A binder for this site on a penicillin-binding C-terminal domain-containing protein, from unclassified Elusimicrobiota, faced a chemically mixed surface. Aromatic and aliphatic side chains lay among polar and oppositely charged groups on strands and their adjoining loops. The problem was to cover the nonpolar parts without stripping water from polar groups and leaving them unpartnered.

The target sequence was: MSKIAERLAVEKTTHINIAYPIEGEIVSSPHYTFQIGTAPEAMRVAVSIDGGEWQPCREALGLWWHDWQDYQPGRHQIQVRIEKERGRMEISPIRRFLVQF

The starting design, a 92-residue minibinder, was: QTALDVLKEIKESGKAKEYDPIFDELIEVFGKEDATSKDKKEAAKRAEEKAKKLGKSEDIIKAFALLGAAYEKPNEQYGLNVLRVLRSLLAQ

Predicted starting complex, target first:
């Protein structure tokens, strides 16, 4: 785990930090990328968009990323799930944001 | 907030002065009204190479590499978020 991921996780939350989108963010682009920080013990990360199926995030720079496109204007939400050692799972609170284009 | 905004913020912070030539060039390219995604990708690749020559943190070098990757099939939001990570790295 890189120092970036450890520092961001400690500064933002204990286990899951949805860095982007911020709560209530307005997305006006046709493509978006979720940025998620976690505590170092996270082994896998997935995101659920609008209550949909869990989709995996990719790891880069000690952070977790998921690209999103083909979405409609309006209110949206995500939750993040992490898998830790011994198969333990944690799920974030809902992060709400808005798409306007 | 745009990628250019974050680049300027990094430079103006004064916390990464050894990178000033790199950020000056990135700001120049990203600030051009007619800059293409190819222009931005190539500028990020030059920044990566210059960062390698400085012998600095692998995470900083990788951040410049990912910035370049963000402009291949351009994903402006990914590029912006990579720059936000780079800003955090350089503020340490």
């Amino acid at each position: 785990m890189s120092k970036i991921a450890e520092r961001l996780a400690v500064e933002k939350t204990t286990h899951i930090n949805i860095a982007y989108p911020i709560e209530g963010e307005i997305v006006s682009s046709p493509h978006y990328t979720f940025q998620i920080g976690t505590a170092p013990e996270a082994m896998r990360v997935a995101v659920s968009i609008d209550g949909g199926e869990w989709q995996p995030c990719r790891e880069a720079l000690g952070l977790w990323w998921h690209d999103w496109q083909d979405y409609q204007p309006g209110r949206h939400q995500i939750q993040v799930r992490i898998e830790k050692e011994r198969g333990r799972m944690e799920i974030s609170p809902i992060r709400r944001f808005l798409v306007q284009f | 907030q745009t990628a250019l905004d974050v680049l300027k913020e990094i430079k103006e912070s004064g916390k990464a002065k050894e990178y000033d030539p790199i950020f000056d060039e990135l700001i120049e390219v990203f600030g051009k009204e007619d800059a293409t995604s190819k222009d931005k990708k190539e500028a990020a690749k030059r920044a990566e190479e210059k960062a390698k020559k400085l012998g600095k943190s692998e995470d900083i070098i990788k951040a410049f590499a990912l910035l370049g990757a963000a402009y291949e099939k351009p994903n402006e939001q990914y590029g912006l978020n990579v720059l936000r990570v780079l800003r955090s790295l350089l503020a340490q």

All structures and effects described here were computed, with each variant judged at its modelled interface, and none was measured. The binder approached mainly through helices 4 and 5 and the loop between them. Each variant was made from, and compared with, the best design so far, called the template.

## Variant 1: positions 66 and 77

Changing Leu66 to Arg and Gln77 to Glu produced a large predicted loss. In the template, Leu66 of helix 4 lay against target Leu61, and Gln77 of helix 5 against target Tyr32. The variant could not be placed reliably. Charge beside these largely nonpolar partners may have been costly, but the changes were not separated.

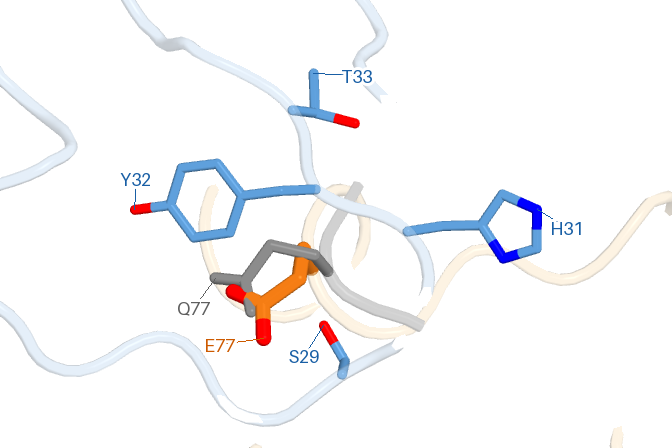
Gln77 to Glu near target His31, Tyr32 and Thr33, with the old side chain gray, the new one orange and target residues blue. These views use one predicted model apiece and draw its polar contacts as dashes; some don't hold up in repeat predictions, and the text doesn't count them.

## Variant 2: positions 77 and 88

With Gln77 to Leu and Ser88 to Phe, predicted binding was much weaker. Gln77 had rested on target Tyr32, while Ser88, also in helix 5, only grazed target Leu8. No dependable arrangement emerged to show whether lost polarity or added bulk was responsible.

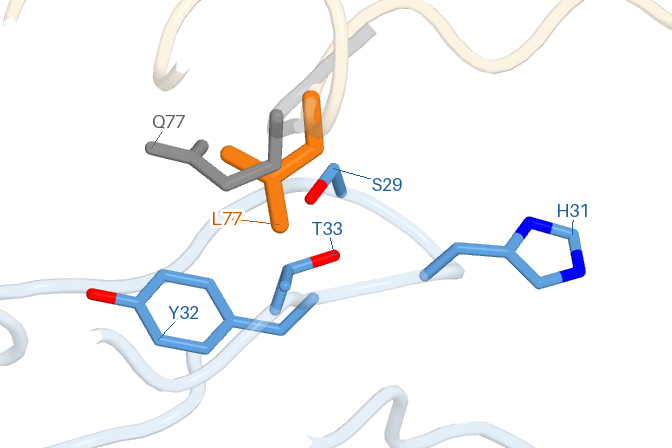
Gln77 to Leu near target His31, Tyr32 and Thr33.

## Variant 3: positions 74 and 89

Pro74 to Gln and Leu89 to Ile brought a large predicted gain, and both entered the template. Loop residue 74, previously without a steady partner, now brushed target His31. Residue 89 in helix 5 exchanged packing against target Ile4 for a faint contact with Leu61.

The binder also shifted. Its Lys73 formed a salt bridge with target Asp67, though close to the like-charged Arg58, and its Asn75 settled against target His31. Binder Asn81 left target Trp65, and binder Arg84 left target Tyr20. The benefit plausibly came from this repositioning, since the new side chains touched so little.

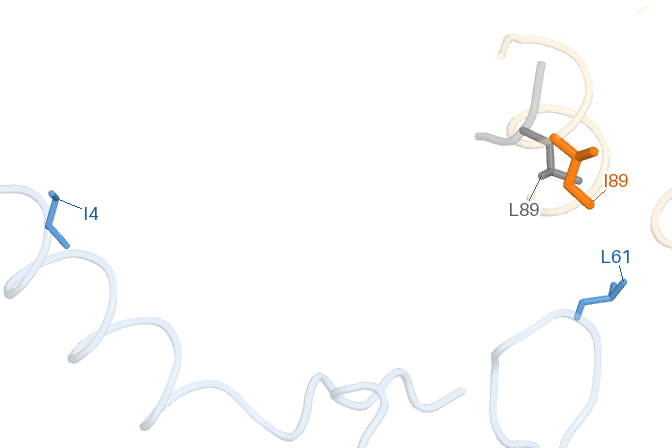
Leu89 to Ile with target Ile4 and Leu61.

## Variant 4: position 66

Leu66 to Phe, alone, made predicted binding far weaker. The packing against target Leu61 gave way to an uncertain placement of the binder. Both side chains are hydrophobic, so the site probably discriminated by size and shape.

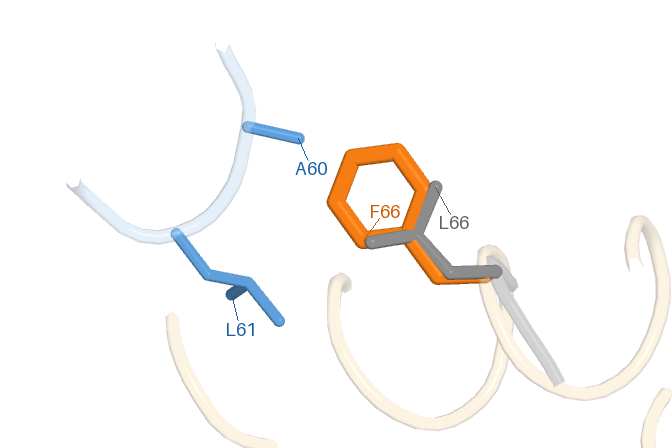
Leu66 to Phe, overlaid on the template's pose, beside target Ala60 and Leu61.

## Variant 5: positions 74 and 89

Gln74 to Phe with Ile89 to Met gave a large predicted loss. The old residues had only skimmed target His31 and Leu61, respectively, and the variant had no reliable binding geometry. Such light contacts did not explain the result.

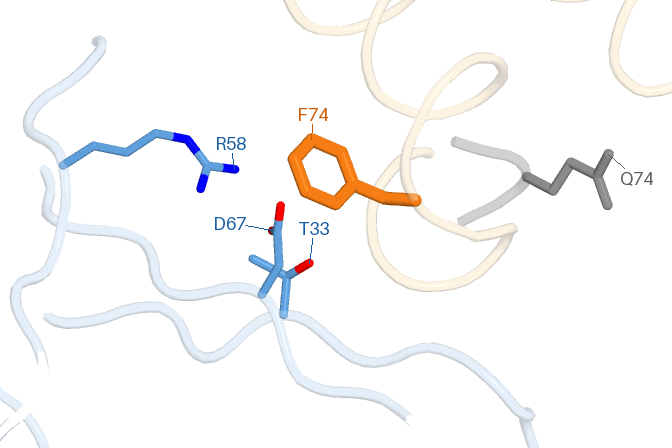
Gln74 to Phe, overlaid on the template's pose, near target Thr33, Arg58 and Asp67.

## Variant 6: positions 74 and 81

After Gln74 to Asn and Asn81 to Asp, predicted binding weakened sharply. The binder sat differently, and residue 74 lost its light contact with target His31. Residue 81 in helix 5 left target Tyr20 for Trp65 and a salt bridge with Arg58, but also approached Asp67. Repulsion between the carboxylates may have offset the new ion pair.

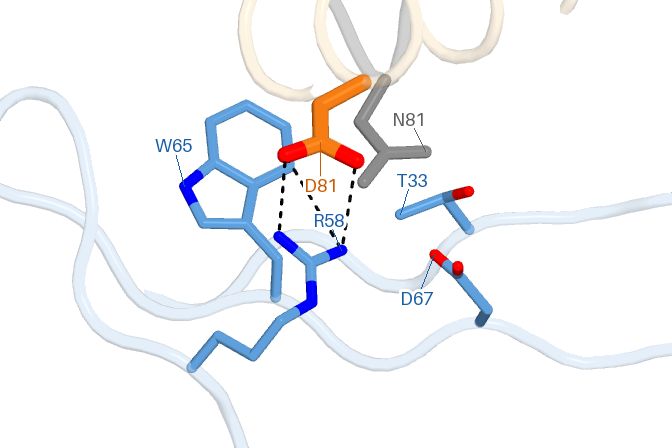
Asn81 to Asp, with the old binder overlaid on the new pose, near target Arg58, Trp65 and Asp67.

## Variant 7: positions 21 and 77

Combining Pro21 to Gly with Gln77 to His led to a large predicted loss. Position 21 in helix 2 had no steady target partner in either form. Like glutamine, His77 lay against target Tyr32 and hydrogen-bonded to the Thr33 backbone, and binder Arg84 regained target Tyr20. The contacts offered no explanation, although glycine could have loosened the fold.

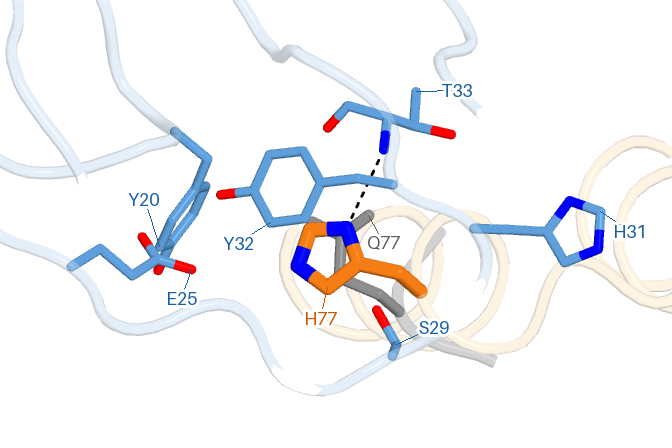
Gln77 to His near target Tyr20, His31, Tyr32 and Thr33.

## Variant 8: positions 73 and 77

Lys73 to Tyr and Gln77 to His left predicted binding much weaker, without a trustworthy complex. Tyrosine at this helix 4 position could not reproduce lysine's salt bridge with target Asp67. However, His77 had already appeared in a poorer variant, so either change could have contributed.

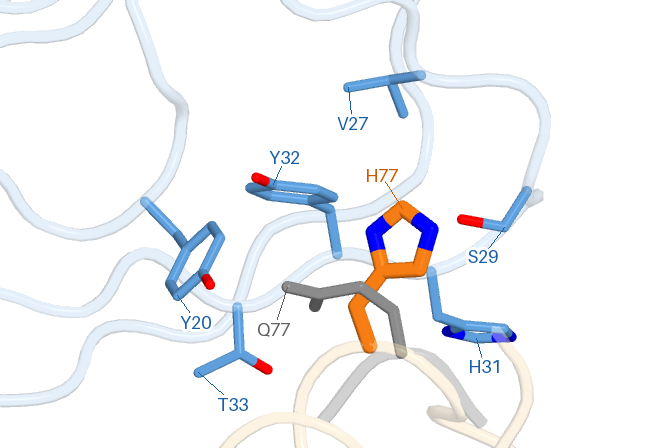
Gln77 to His, overlaid on the template's pose, near target His31, Tyr32 and Thr33.

## Variant 9: position 78

The single change Tyr78 to His caused a large predicted loss. From helix 5, tyrosine had contacted target Thr33 and Trp65 and hydrogen-bonded to Arg58. With histidine, the binder's position was unresolved. The smaller, more polar ring probably could not combine that packing with the reach to the arginine.

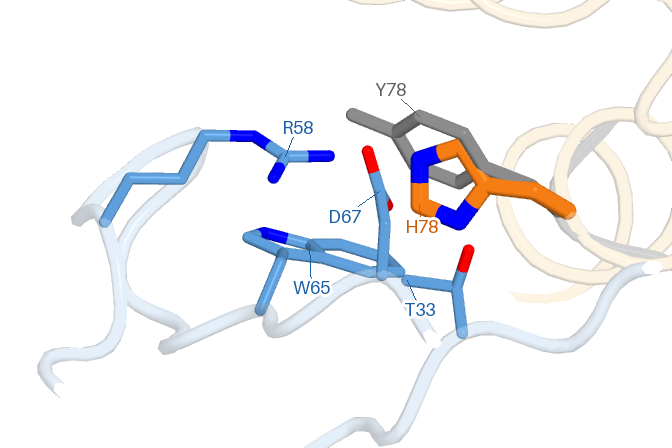
Tyr78 to His, overlaid on the template's pose, among target Thr33, Arg58 and Trp65.

## Variant 10: positions 74 and 81

For Gln74 to Phe with Asn81 to Ser, predicted binding fell steeply. Serine shortened a side chain that had lain against target Tyr20, while phenylalanine added bulk to the loop near target His31. No reliable placement was found to distinguish these effects.

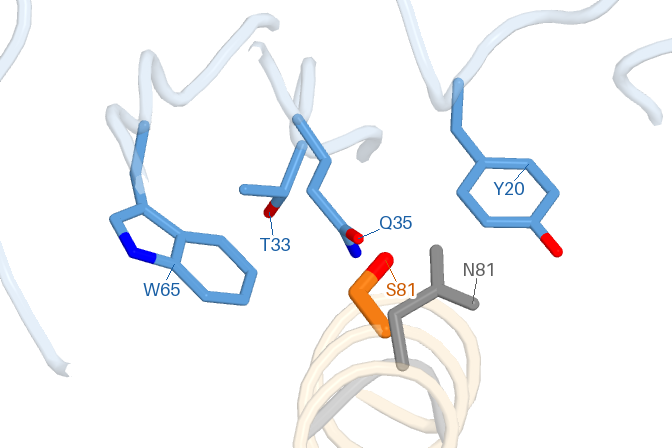
Asn81 to Ser near target Tyr20, Thr33, Gln35 and Trp65.

## Variant 11: positions 66 and 75

Leu66 to Met and Asn75 to Glu resulted in a large predicted loss. Yet Met66 extended its contacts from target Leu61 to Ala60 and Trp65. In the loop, Glu75 retained asparagine's contact with target His31 and hydrogen bond to Thr33, adding packing against Tyr32 and Thr33 and a bond to the Thr33 backbone. Binder Gln77 lost its own bond to that backbone. This exchange, or partial burial of a carboxylate, may have outweighed the added contacts.

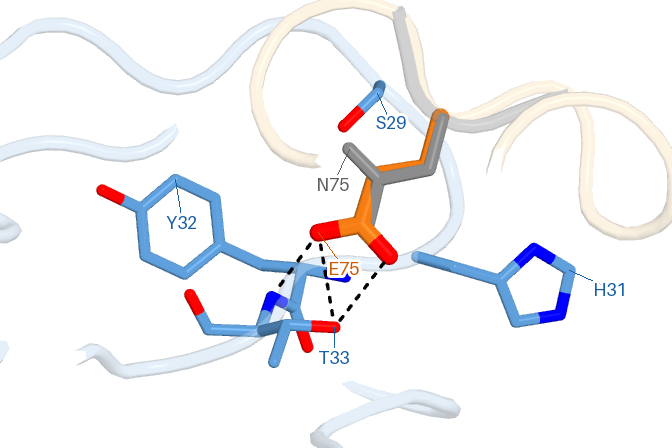
Asn75 to Glu, with the old binder overlaid on the new pose, near target His31, Tyr32 and Thr33.

## Variant 12: position 17

Lys17 to Pro strengthened predicted binding and was carried forward. Neither residue at this helix 2 position had a steady target contact. Any benefit was presumably indirect, perhaps from proline restricting the binder's backbone.

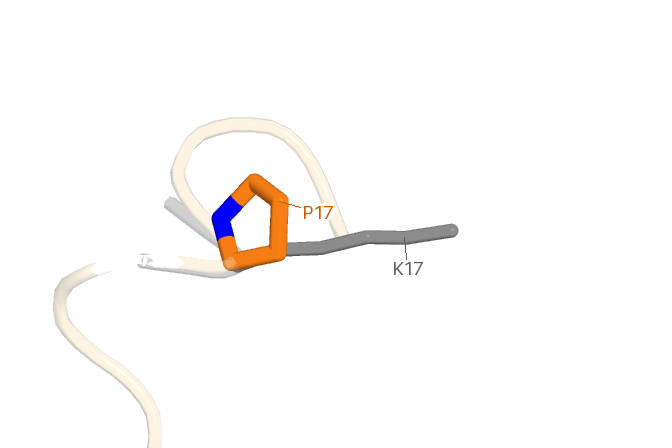
Lys17 to Pro, with no target residue close enough to be drawn.

## Variant 13: positions 62 and 73

Lys62 to Glu and Lys73 to Met, both in helix 4, yielded a predicted gain and joined the template. Glu62 kept lysine's contact with target Leu61, reached Ala60 and hydrogen-bonded to the Leu61 backbone, whose amide a carboxylate can partner. Met73 lay against target Asp67, giving up the salt bridge but removing a positive charge near Arg58. Either the new bond or the relieved repulsion could have helped.

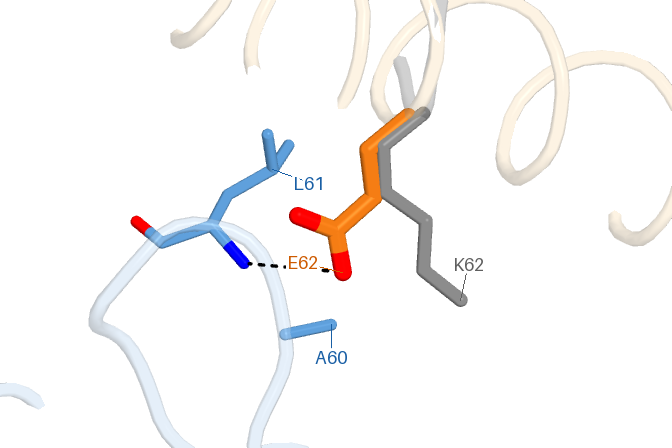
Lys62 to Glu beside target Ala60 and Leu61.

## Variant 14: positions 66 and 75

With Leu66 to Ile and Asn75 to Phe, predicted binding became far weaker. Residue 66 kept target Leu61 but lost Ala60. Phe75 contacted target His31 and Asp67 but could not hydrogen-bond to Thr33. Binder Glu62 lost its backbone bond and its contact with target Ala60, and binder Val85 left target Leu61. New contacts with target Ile4, Tyr20 and the Thr33 backbone apparently did not compensate.

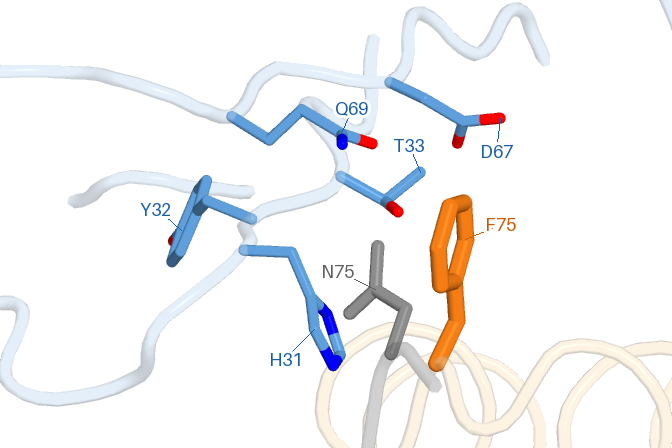
Asn75 to Phe near target His31, Thr33 and Asp67.

## Variant 15: positions 73 and 85

Met73 to Gln together with Val85 to Ala gave a predicted loss. Gln73 scarcely reached target Asp67. In helix 5, valine had nestled against target Leu61 and Leu63, whereas alanine only grazed them, along with Gln35 and Trp65. Binder Asn81 gained hydrogen bonds, but binder Gln77 lost its bond to the target backbone and Glu62 left target Ala60. Looser packing was a plausible cause.

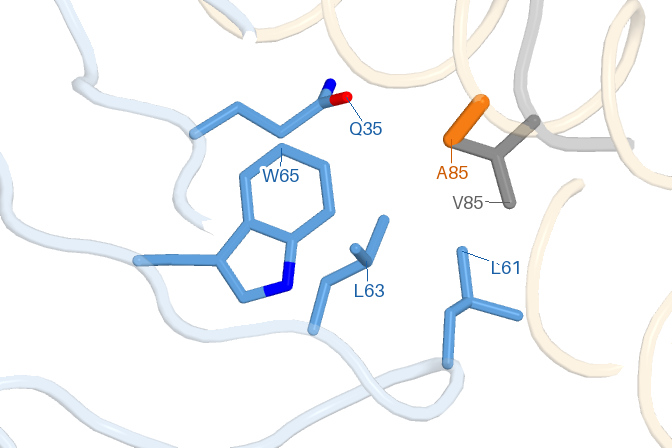
Val85 to Ala among target Gln35, Leu61, Leu63 and Trp65.

## Variant 16: positions 66 and 75

Leu66 to Lys and Asn75 to Gln produced a large predicted loss, with no dependable complex. Lysine introduced charge where leucine had met target Ala60 and Leu61, and glutamine lengthened a side chain that had hydrogen-bonded to target Thr33. Either could have disturbed the fit.

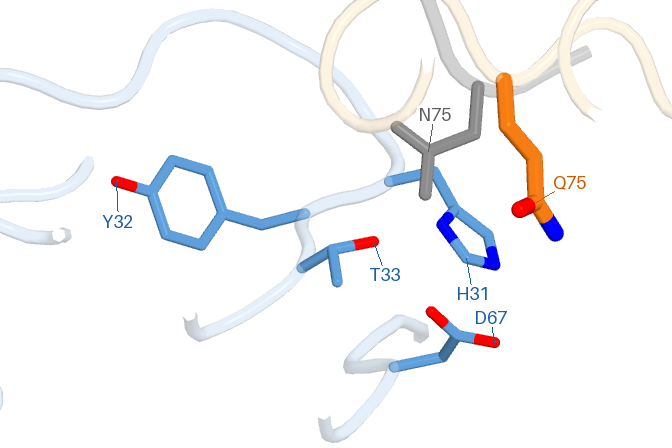
Asn75 to Gln near target His31, Tyr32 and Thr33.

## What the target favored

Variant 13 was the best design, with a confidently modelled interface and much stronger predicted binding than the start. It carried Lys17 to Pro, Lys62 to Glu, Lys73 to Met, Pro74 to Gln and Leu89 to Ile.

Its sequence was: QTALDVLKEIKESGKAPEYDPIFDELIEVFGKEDATSKDKKEAAKRAEEKAKKLGKSEDIIEAFALLGAAYEMQNEQYGLNVLRVLRSILAQ

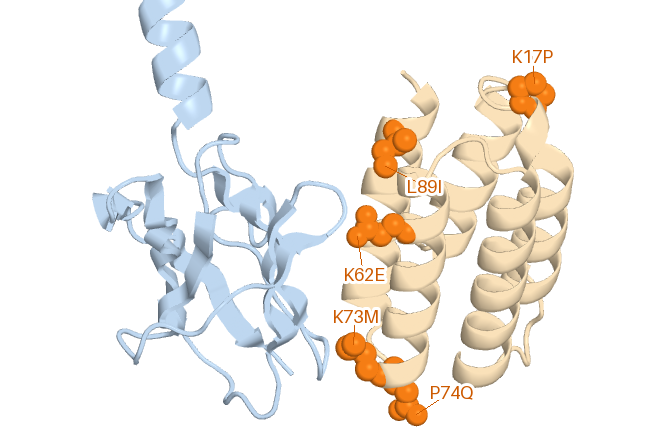
The final complex, with the target pale blue, the binder pale orange and side chains differing from the start as orange spheres.

The predictions favored aliphatic packing around target Ala60, Leu61 and Leu63, supplied by binder Ala63, Leu66 and Val85, with Glu62 bonding to the adjacent target backbone. Across target Tyr20, His31, Tyr32 and Thr33, they favored the neutral amides of binder Asn75, Gln77 and Asn81. Binder Tyr78 joined packing against target Trp65 to a hydrogen bond with Arg58, and uncharged Met73 suited the neighborhood of target Asp67.

The clearest changes to avoid were Phe at binder position 66 and His at 78, each tested alone. Paired changes also cautioned against charge at 66, shrinking Val85, replacing the amides at 75, 77 and 81, and placing a charge beside its like at target Arg58 or Asp67. Extra contacts alone did not ensure stronger predicted binding.